# Designing a nanobody against an Acinetobacter isomerase

The target is 5-carboxymethyl-2-hydroxymuconate Delta-isomerase from Acinetobacter, and the binder is a 117-residue nanobody.

Target sequence: MPHIIVEQSANLKNIDAIDLLTELNHALFASGSVAHIDEIKSRLRIDDDFVIGSGNHHQAYIHVKIHLLSGRTFEQKQKISECVMQRLKQYKFFNADQLELQLCVELIEMDREFYIKTKLNLN

Starting nanobody: QVQLQESGGGLVEAGGSLRLSCLGSGLISSLSVMGWFRQAPGKEREFVASIPKSSGRTNYADSVKGRFTISRDNAKNTVYLQMSSLKPEDTAVYYCAGKRGFDDPVWGQGTQVTVSS

Predicted complex (target, then binder):
């Protein structure tokens, strides 16, 4: 049950969160390690208070955390991280001030024994 | 596929106002960001303003902040640029553009704005 958490520095402007998150979900699905795209849940957070190093305001970040159930091989996990990174690198900013952007992708395993998911029909 | 057409350009005196319109031939709601750019004779095309479809903020070039306002009306399939307090240096061809985040932009044909002193 994959979860994608995107955290970005607030000095990145004009990111359409839905567009970015939709494409990252597709990249994760295309890696071949997820049975259904509808199992992927993603969200974006904007960090209004952030510092990179000594506070140089000409730098920015996008940090993607991918939470997956345990049980995949090293090669499967590496491919997931690489597919997501490759798609993220292709995002085209409509107007980016002269920023040095750090793109970060991190994969985090969730223990299968401590993850519970169910579906409810509301109505 | 979206095609964009600008209108509303013309000649205006310094200090005056104009409203530019950008009409889509397909749903502009399919584009994640819409924007306006301009190009003066002999200069490179420069960013003016942008408006994202969903979460996010409008953004403006420093040279137009407080004077220009971008808006969109999805029911009319149109993006607007309201220009106020116009200056001769605002003279340019104004282009509407839109994109999905990972695609190249779609551009309109442009509309001339001329600000006389």
């Amino acid at each position: 049950m994959p979860h994608i958490i995107v955290e970005q520095s607030a000095n990145l402007k004009n990111i359409d969160a839905i567009d970015l998150l939709t494409e990252l979900n597709h990249a994760l699905f295309a890696s071949g390690s997820v049975a259904h795209i509808d199992e992927i849940k993603s969200r974006l957070r904007i960090d209004d208070d952030f510092v990179i190093g000594s506070g140089n305001h000409h730098q920015a970040y996008i940090h993607v955390k991918i939470h997956l159930l345990s049980g995949r091989t090293f090669e499967q996990k590496q491919k997931i991280s690489e597919c997501v990174m490759q798609r993220l690198k292709q995002y085209k900013f409509f107007n980016a001030d002269q920023l040095e952007l750090q793109l970060c992708v991190e994969l985090i395993e969730m223990d299968r024994e401590f993850y519970i998911k169910t579906k409810l029909n509301l109505n | 596929q979206v095609q964009l057409q600008e209108s509303g350009g013309g000649l205006v005196e310094a200090g005056g106002s104009l409203r530019l319109s950008c009409l889509g031939s397909g749903l502009i709601s399919s584009l994640s960001v819409m924007g306006w750019f301009r190009q003066a004779p002999g200069k490179e095309r420069e960013f003016v303003a942008s408006i994202p479809k969903s979460s996010g903020r409008t953004n403006y070039a420093d040279s137009v902040k407080g004077r220009f306002t971008i808006s969109r009306d999805n029911a009319k399939n149109t993006v607007y640029l309201q220009m106020s307090s116009l200056k001769p240096e605002d003279t340019a061809v104004y282009y509407c553009a839109g994109k999905r985040g990972f695609d190249d932009p779609v551009w309109g044909q442009g509309t001339q704005v001329t600000v006389s002193s």

The site combines the target's loop residues K13 to D16, Y91, K92, F94 and N95 with its helical residues I18 to L20, E23 and Q90. Numbering is sequential along each chain, rather than by an antibody scheme. All structures and effects here come from computation, not experiment.

Each variant mutates the current lead, which at first is the starting nanobody.

Variant 1. K99E changes a CDR3 lysine that lies against target K92 and F94 and hydrogen-bonds to the K92 backbone. The result is a looser predicted binder than the lead. No reliable pose emerges, perhaps because glutamate cannot donate a hydrogen bond to that backbone.

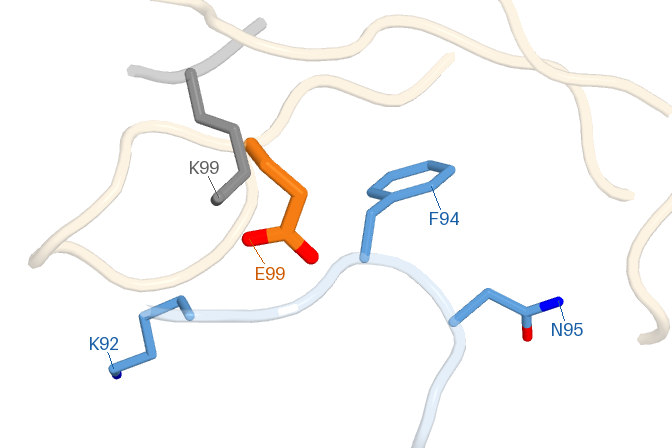
K99E beside target K92, F94 and N95, with the old side chain gray, the new one orange and target residues blue, as in all close-ups. Throughout, dashed lines are the polar contacts of just the one model drawn; the text counts only contacts that most of the models share.

Variant 2. S54T+F102L alters a CDR2 serine that hydrogen-bonds to target D16 and touches I18, and a CDR3 phenylalanine resting on target L20, E23, R87, Q90 and Y91. When both are introduced, predicted binding holds roughly steady, and the lead stays. Threonine keeps a hydroxyl and the same contacts. Leucine reaches only R87, Q90 and Y91, suggesting that the ring's wider footprint is dispensable.

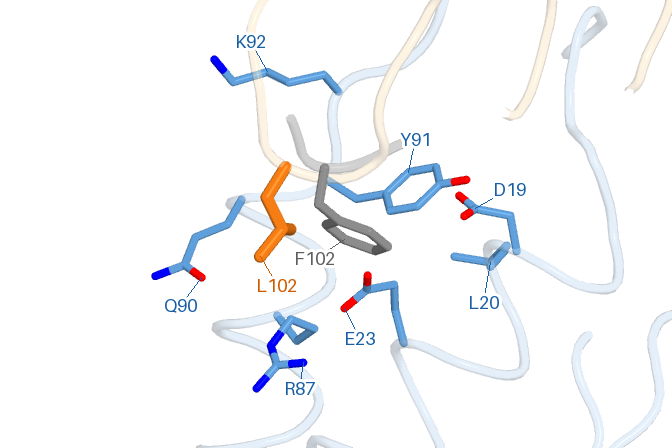
F102L with target D19, L20, E23, R87 and Q90 to K92.

Variant 3. K99N+F102L replaces the lysine by target K92 and F94 along with that same phenylalanine. With this pair, the modeled interaction is reinforced, giving a new lead. N99 still donates to the K92 backbone, L102 meets target E23, R87, Q90 and Y91, and binder R57 gains a salt bridge to target D48. Removing a positive charge beside K92 may help, though K99N is not tested alone.

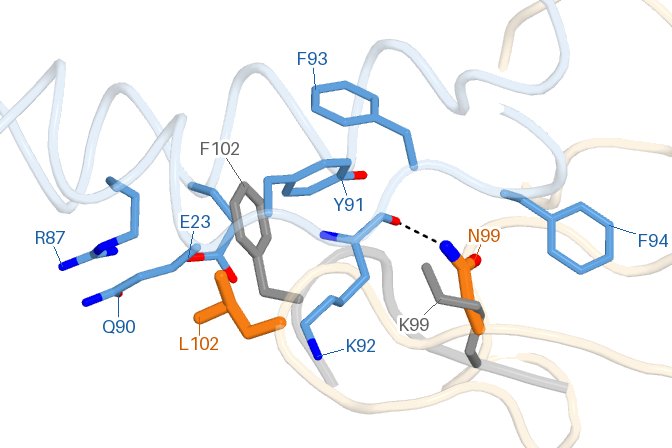
F102L and K99N with target E23, R87 and Q90 to F94.

Variant 4. V33W+L102Q changes a CDR1 valine nestled against target N14, I15, D16 and F94, plus the leucine on the Y91 patch. Set against the lead, this is a far weaker predicted binder, with no dependable pose. Tryptophan may overcrowd the valine's space, or glutamine may be too polar to replace leucine.

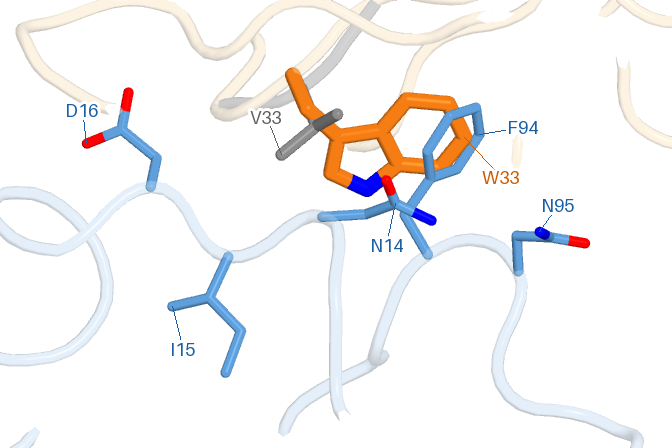
V33W laid onto the earlier pose, with target N14 to D16, F94 and N95.

Variant 5. P52I+A97Y swaps a CDR2 proline touching target D16 and a CDR3 alanine touching target F94. In the model, the complex is severely destabilized and has no convincing arrangement. A tyrosine ring may not fit where a methyl group meets F94, but this pair cannot separate the two effects.

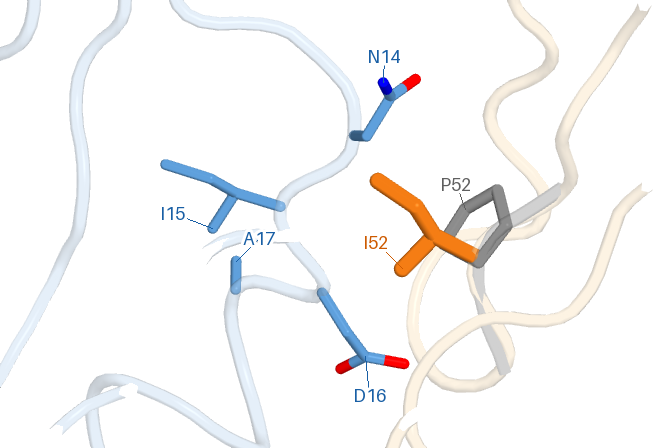
P52I laid onto the earlier pose, with target N14 to A17.

Variant 6. S54A+R57M removes the hydroxyl that bonds to target D16 and the arginine that pairs with target D48 and touches I46. Introducing them is expected to lower binding sharply. The pose becomes uncertain, plausibly because two polar links to aspartates disappear together.

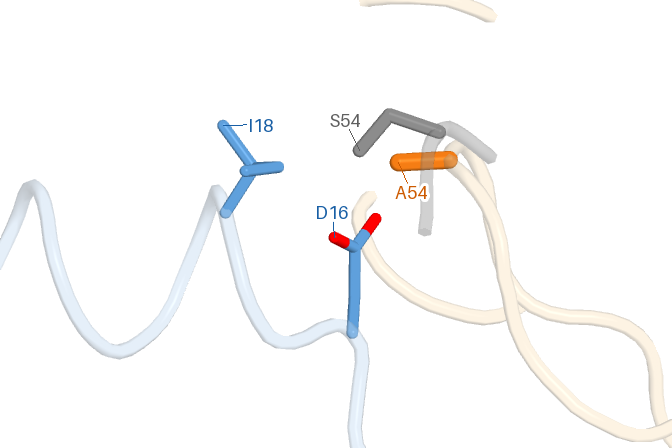
S54A with target D16 and I18.

Variant 7. P52I+G101L changes the proline on target D16 and a CDR3 glycine whose backbone bonds to that of target K92. This yields a much tighter predicted binder, which becomes the lead. I52 spreads across target N14, I15 and D16, while L101 keeps the backbone bond and leans on target D19. Binder S32 and K53 form polar links to D19, and binder N59 bonds to the target's K13 backbone, although the R57 salt bridge is lost.

Both larger side chains probably fill spare room. Since isoleucine fits here, A97Y looks like the problem in variant 5.

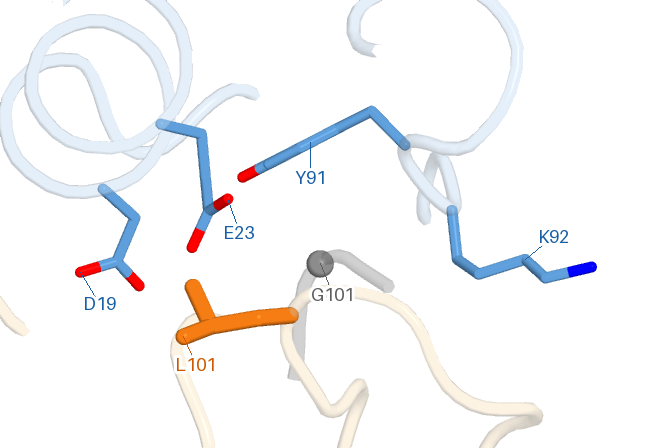
G101L with target D19, E23, Y91 and K92.

Variant 8. V33I+L102F enlarges the valine touching target N14 and F94 and the leucine now mainly touching target Q90. With these in place, predicted binding declines, and the lead is unchanged. I33 keeps the same partners and F102 adds target E23, R87 and Y91, while binder F37 loses target N95. The contacts do not readily explain the decline, though extra bulk could strain the fit.

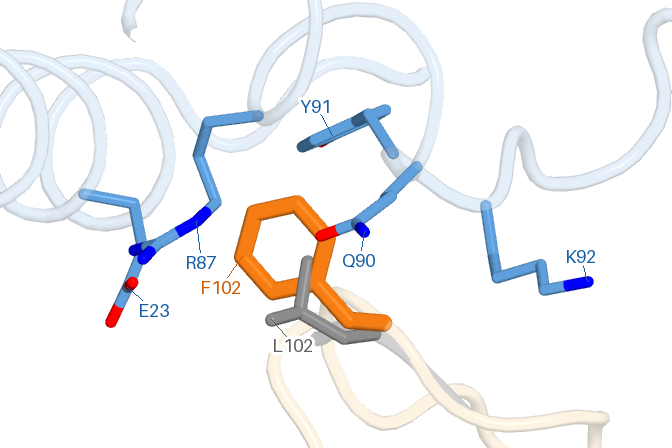
L102F with target E23, R87 and Q90 to K92.

Variant 9. I52W+D104N replaces the isoleucine on target N14 to D16 and a CDR3 aspartate salt-bridged to target K92. The computed interaction is badly undermined, leaving no trustworthy pose. Tryptophan may be too large for the loop, and asparagine lacks the charge that attracts K92. Either could be responsible.

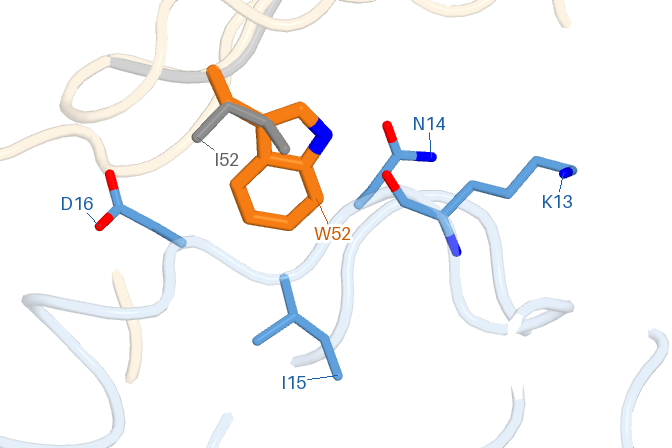
I52W laid onto the earlier pose, with target K13 to D16.

Variant 10. G98E+L101Q changes a CDR3 glycine that only grazes target F94 and the leucine by target D19 and K92. Compared with the lead, the variant is predicted to bind far more weakly, and its placement is unresolved. Glutamate may force bulk and charge into a tight spot near F94, though glutamine could also contribute.

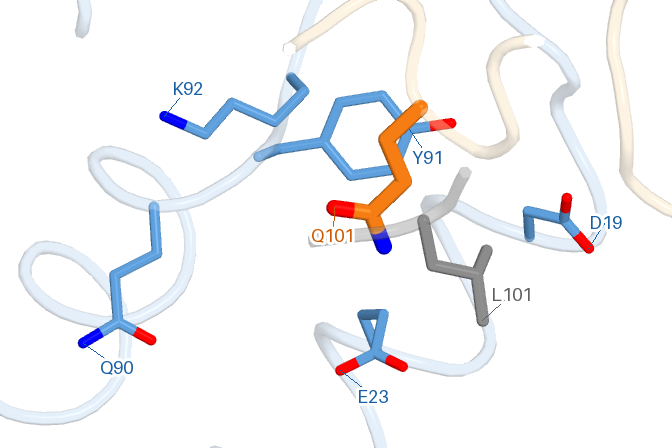
L101Q laid onto the earlier pose, with target D19, E23 and Q90 to K92.

Variant 11. M34L+S50N alters a CDR1 methionine at the fringe of target F94 and a CDR2 serine that touches F94 and hydrogen-bonds to target N14. The modeled complex is about equally stable, so the lead stays. The pose shifts: L34 has no lasting contact, N50 bonds to N14 and the target's K13 backbone, and L101 reaches target L20 and F93. Some packing on target F94 and N95 is lost, which seems to offset the gains.

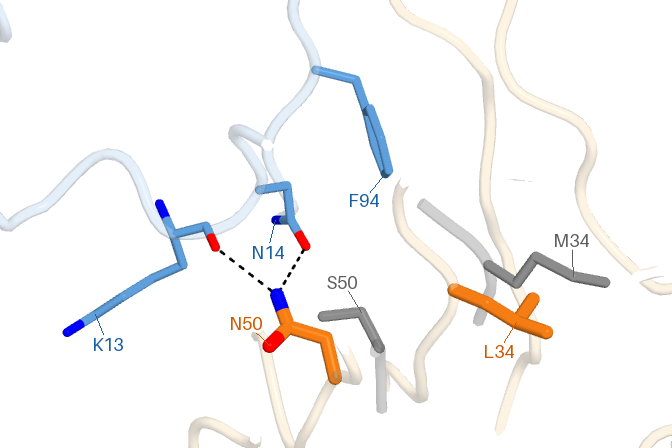
S50N and M34L with target K13, N14 and F94.

Variant 12. V33S+R57N replaces the valine on target N14 and F94 and an arginine that now just brushes target I46. These mutations are expected to cut binding steeply, and no clear pose is found. With R57 contributing so little contact, losing valine's nonpolar surface against F94 is the likelier cause.

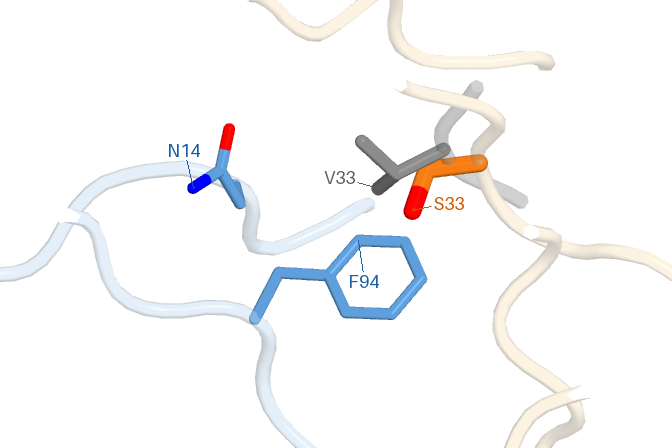
V33S with target N14 and F94.

Variant 13. L101H changes only the leucine that rests on target D19 and bonds to K92 through its backbone. The resulting nanobody is predicted to bind about as tightly as the lead, which is retained. Histidine keeps the backbone bond, touches target Y91 and hydrogen-bonds to target D19 and E23. Binder S32 and K53 lose their polar links to D19, so this looks like an even trade. Tolerance of a polar residue here also points toward G98E as the trouble in variant 10.

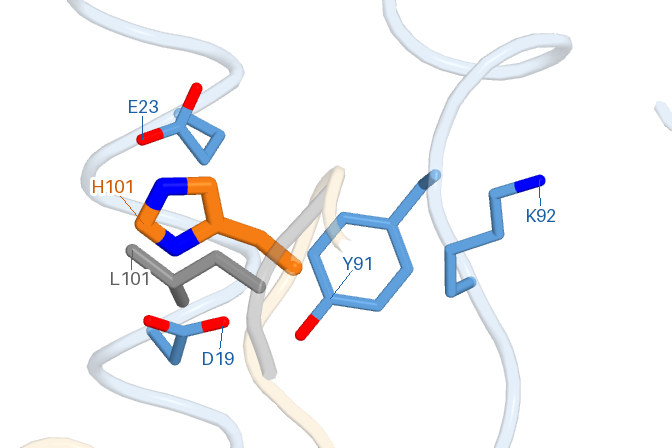
L101H with target D19, E23, Y91 and K92.

Variant 14. N99F replaces the asparagine that bonds to the target's K92 backbone and contacts K92 and F94. Once it is introduced, predicted binding falls drastically. The nanobody adopts a different pose, with F99 against target H26, F29, A30 and I37. The ring cannot donate that hydrogen bond and may be too bulky for the original site.

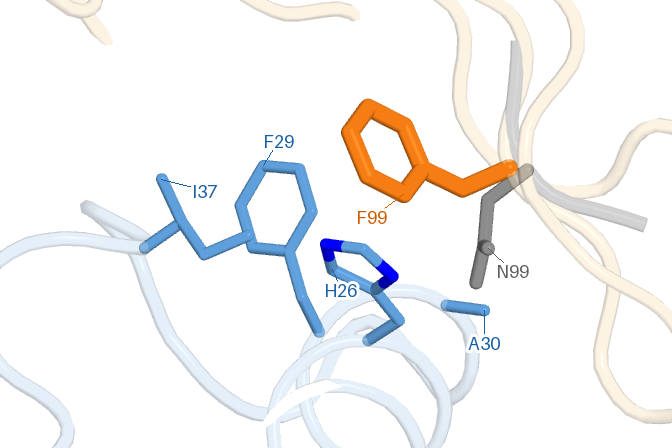
N99F with the old binder laid onto the new pose, beside target H26, F29, A30 and I37.

Variant 15. L31F changes a CDR1 leucine that has no consistent contact with the target. The computed interaction is greatly strengthened, making this the lead. F31 makes no consistent contact either. Elsewhere, L101 gains target L20 and N99 loses target F94. These small shifts do not explain the gain, though the ring might help shape the nanobody's own loops.

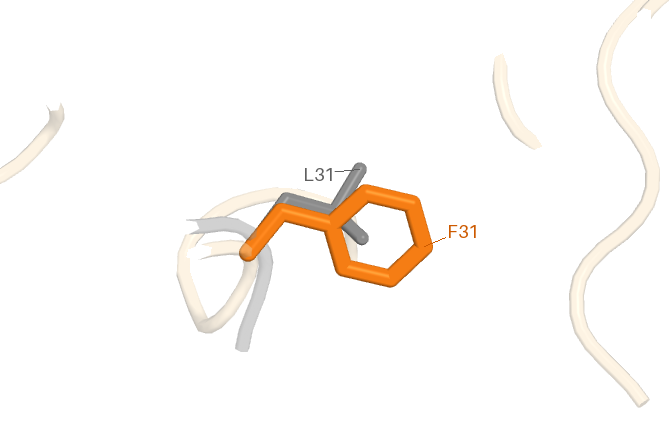
L31F, with no target residue close enough to be drawn.

Variant 16. I52K+A97F replaces the isoleucine on target N14 to D16 and the alanine against target F94. Next to the lead, this is a much weaker predicted binder, without a credible pose. An aromatic ring at 97 again accompanies a collapse, suggesting crowding, but lysine may also fit poorly at 52 despite the nearby negative charge of D16.

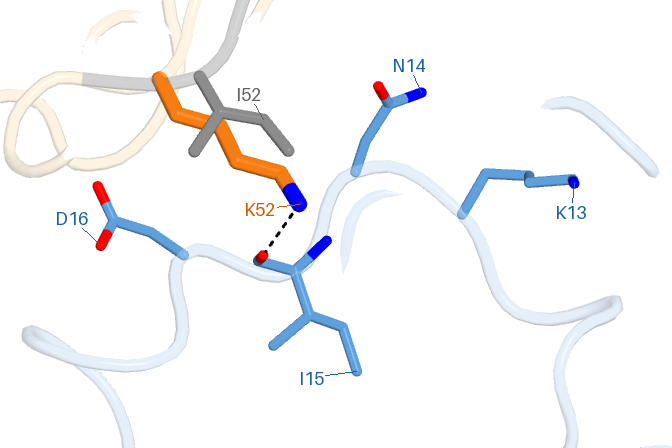
I52K with target K13 to D16.

The best design overall is variant 15, which carries L31F+P52I+K99N+G101L+F102L. It has a confidently modeled interface and is predicted to bind far better than the starting nanobody.

Final nanobody: QVQLQESGGGLVEAGGSLRLSCLGSGLISSFSVMGWFRQAPGKEREFVASIIKSSGRTNYADSVKGRFTISRDNAKNTVYLQMSSLKPEDTAVYYCAGNRLLDDPVWGQGTQVTVSS

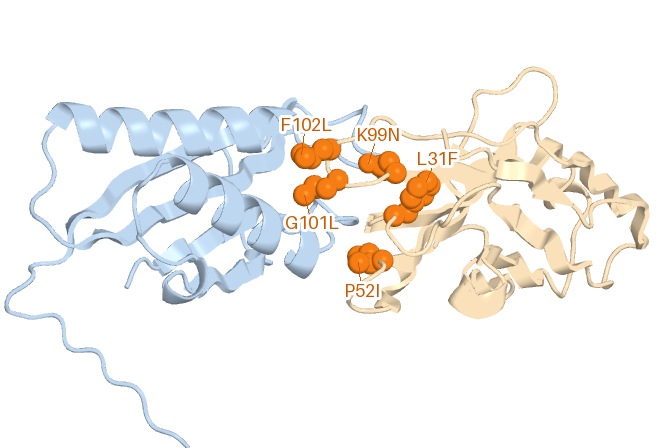
The final complex, with the target pale blue, the binder pale orange and side chains that differ from the start as orange spheres.

So what does this target want? Around its F94 and N95, the predictions favor a close nonpolar fit from binder V33, A97 and the framework's F37 and F47, with glycine left at 98. At its K92, they favor a hydrogen-bond donor such as asparagine at binder position 99, a backbone bond from 101 and a negative charge at 104.

Along the target's K13 to D19, the favored binder has isoleucine at 52, a hydroxyl at 54, and polar partners at 32, 50, 53 and 59. Leucines at 101 and 102 cover the target's patch around E23 and Y91, with histidine a comparable choice at 101. Phenylalanine at 31 helps, apparently indirectly.

The clearest things to avoid are glutamate and phenylalanine at 99. The predictions also lean against aromatic rings at 97, resizing V33, and tryptophan or lysine at 52, though those warnings come from paired mutations and are less certain.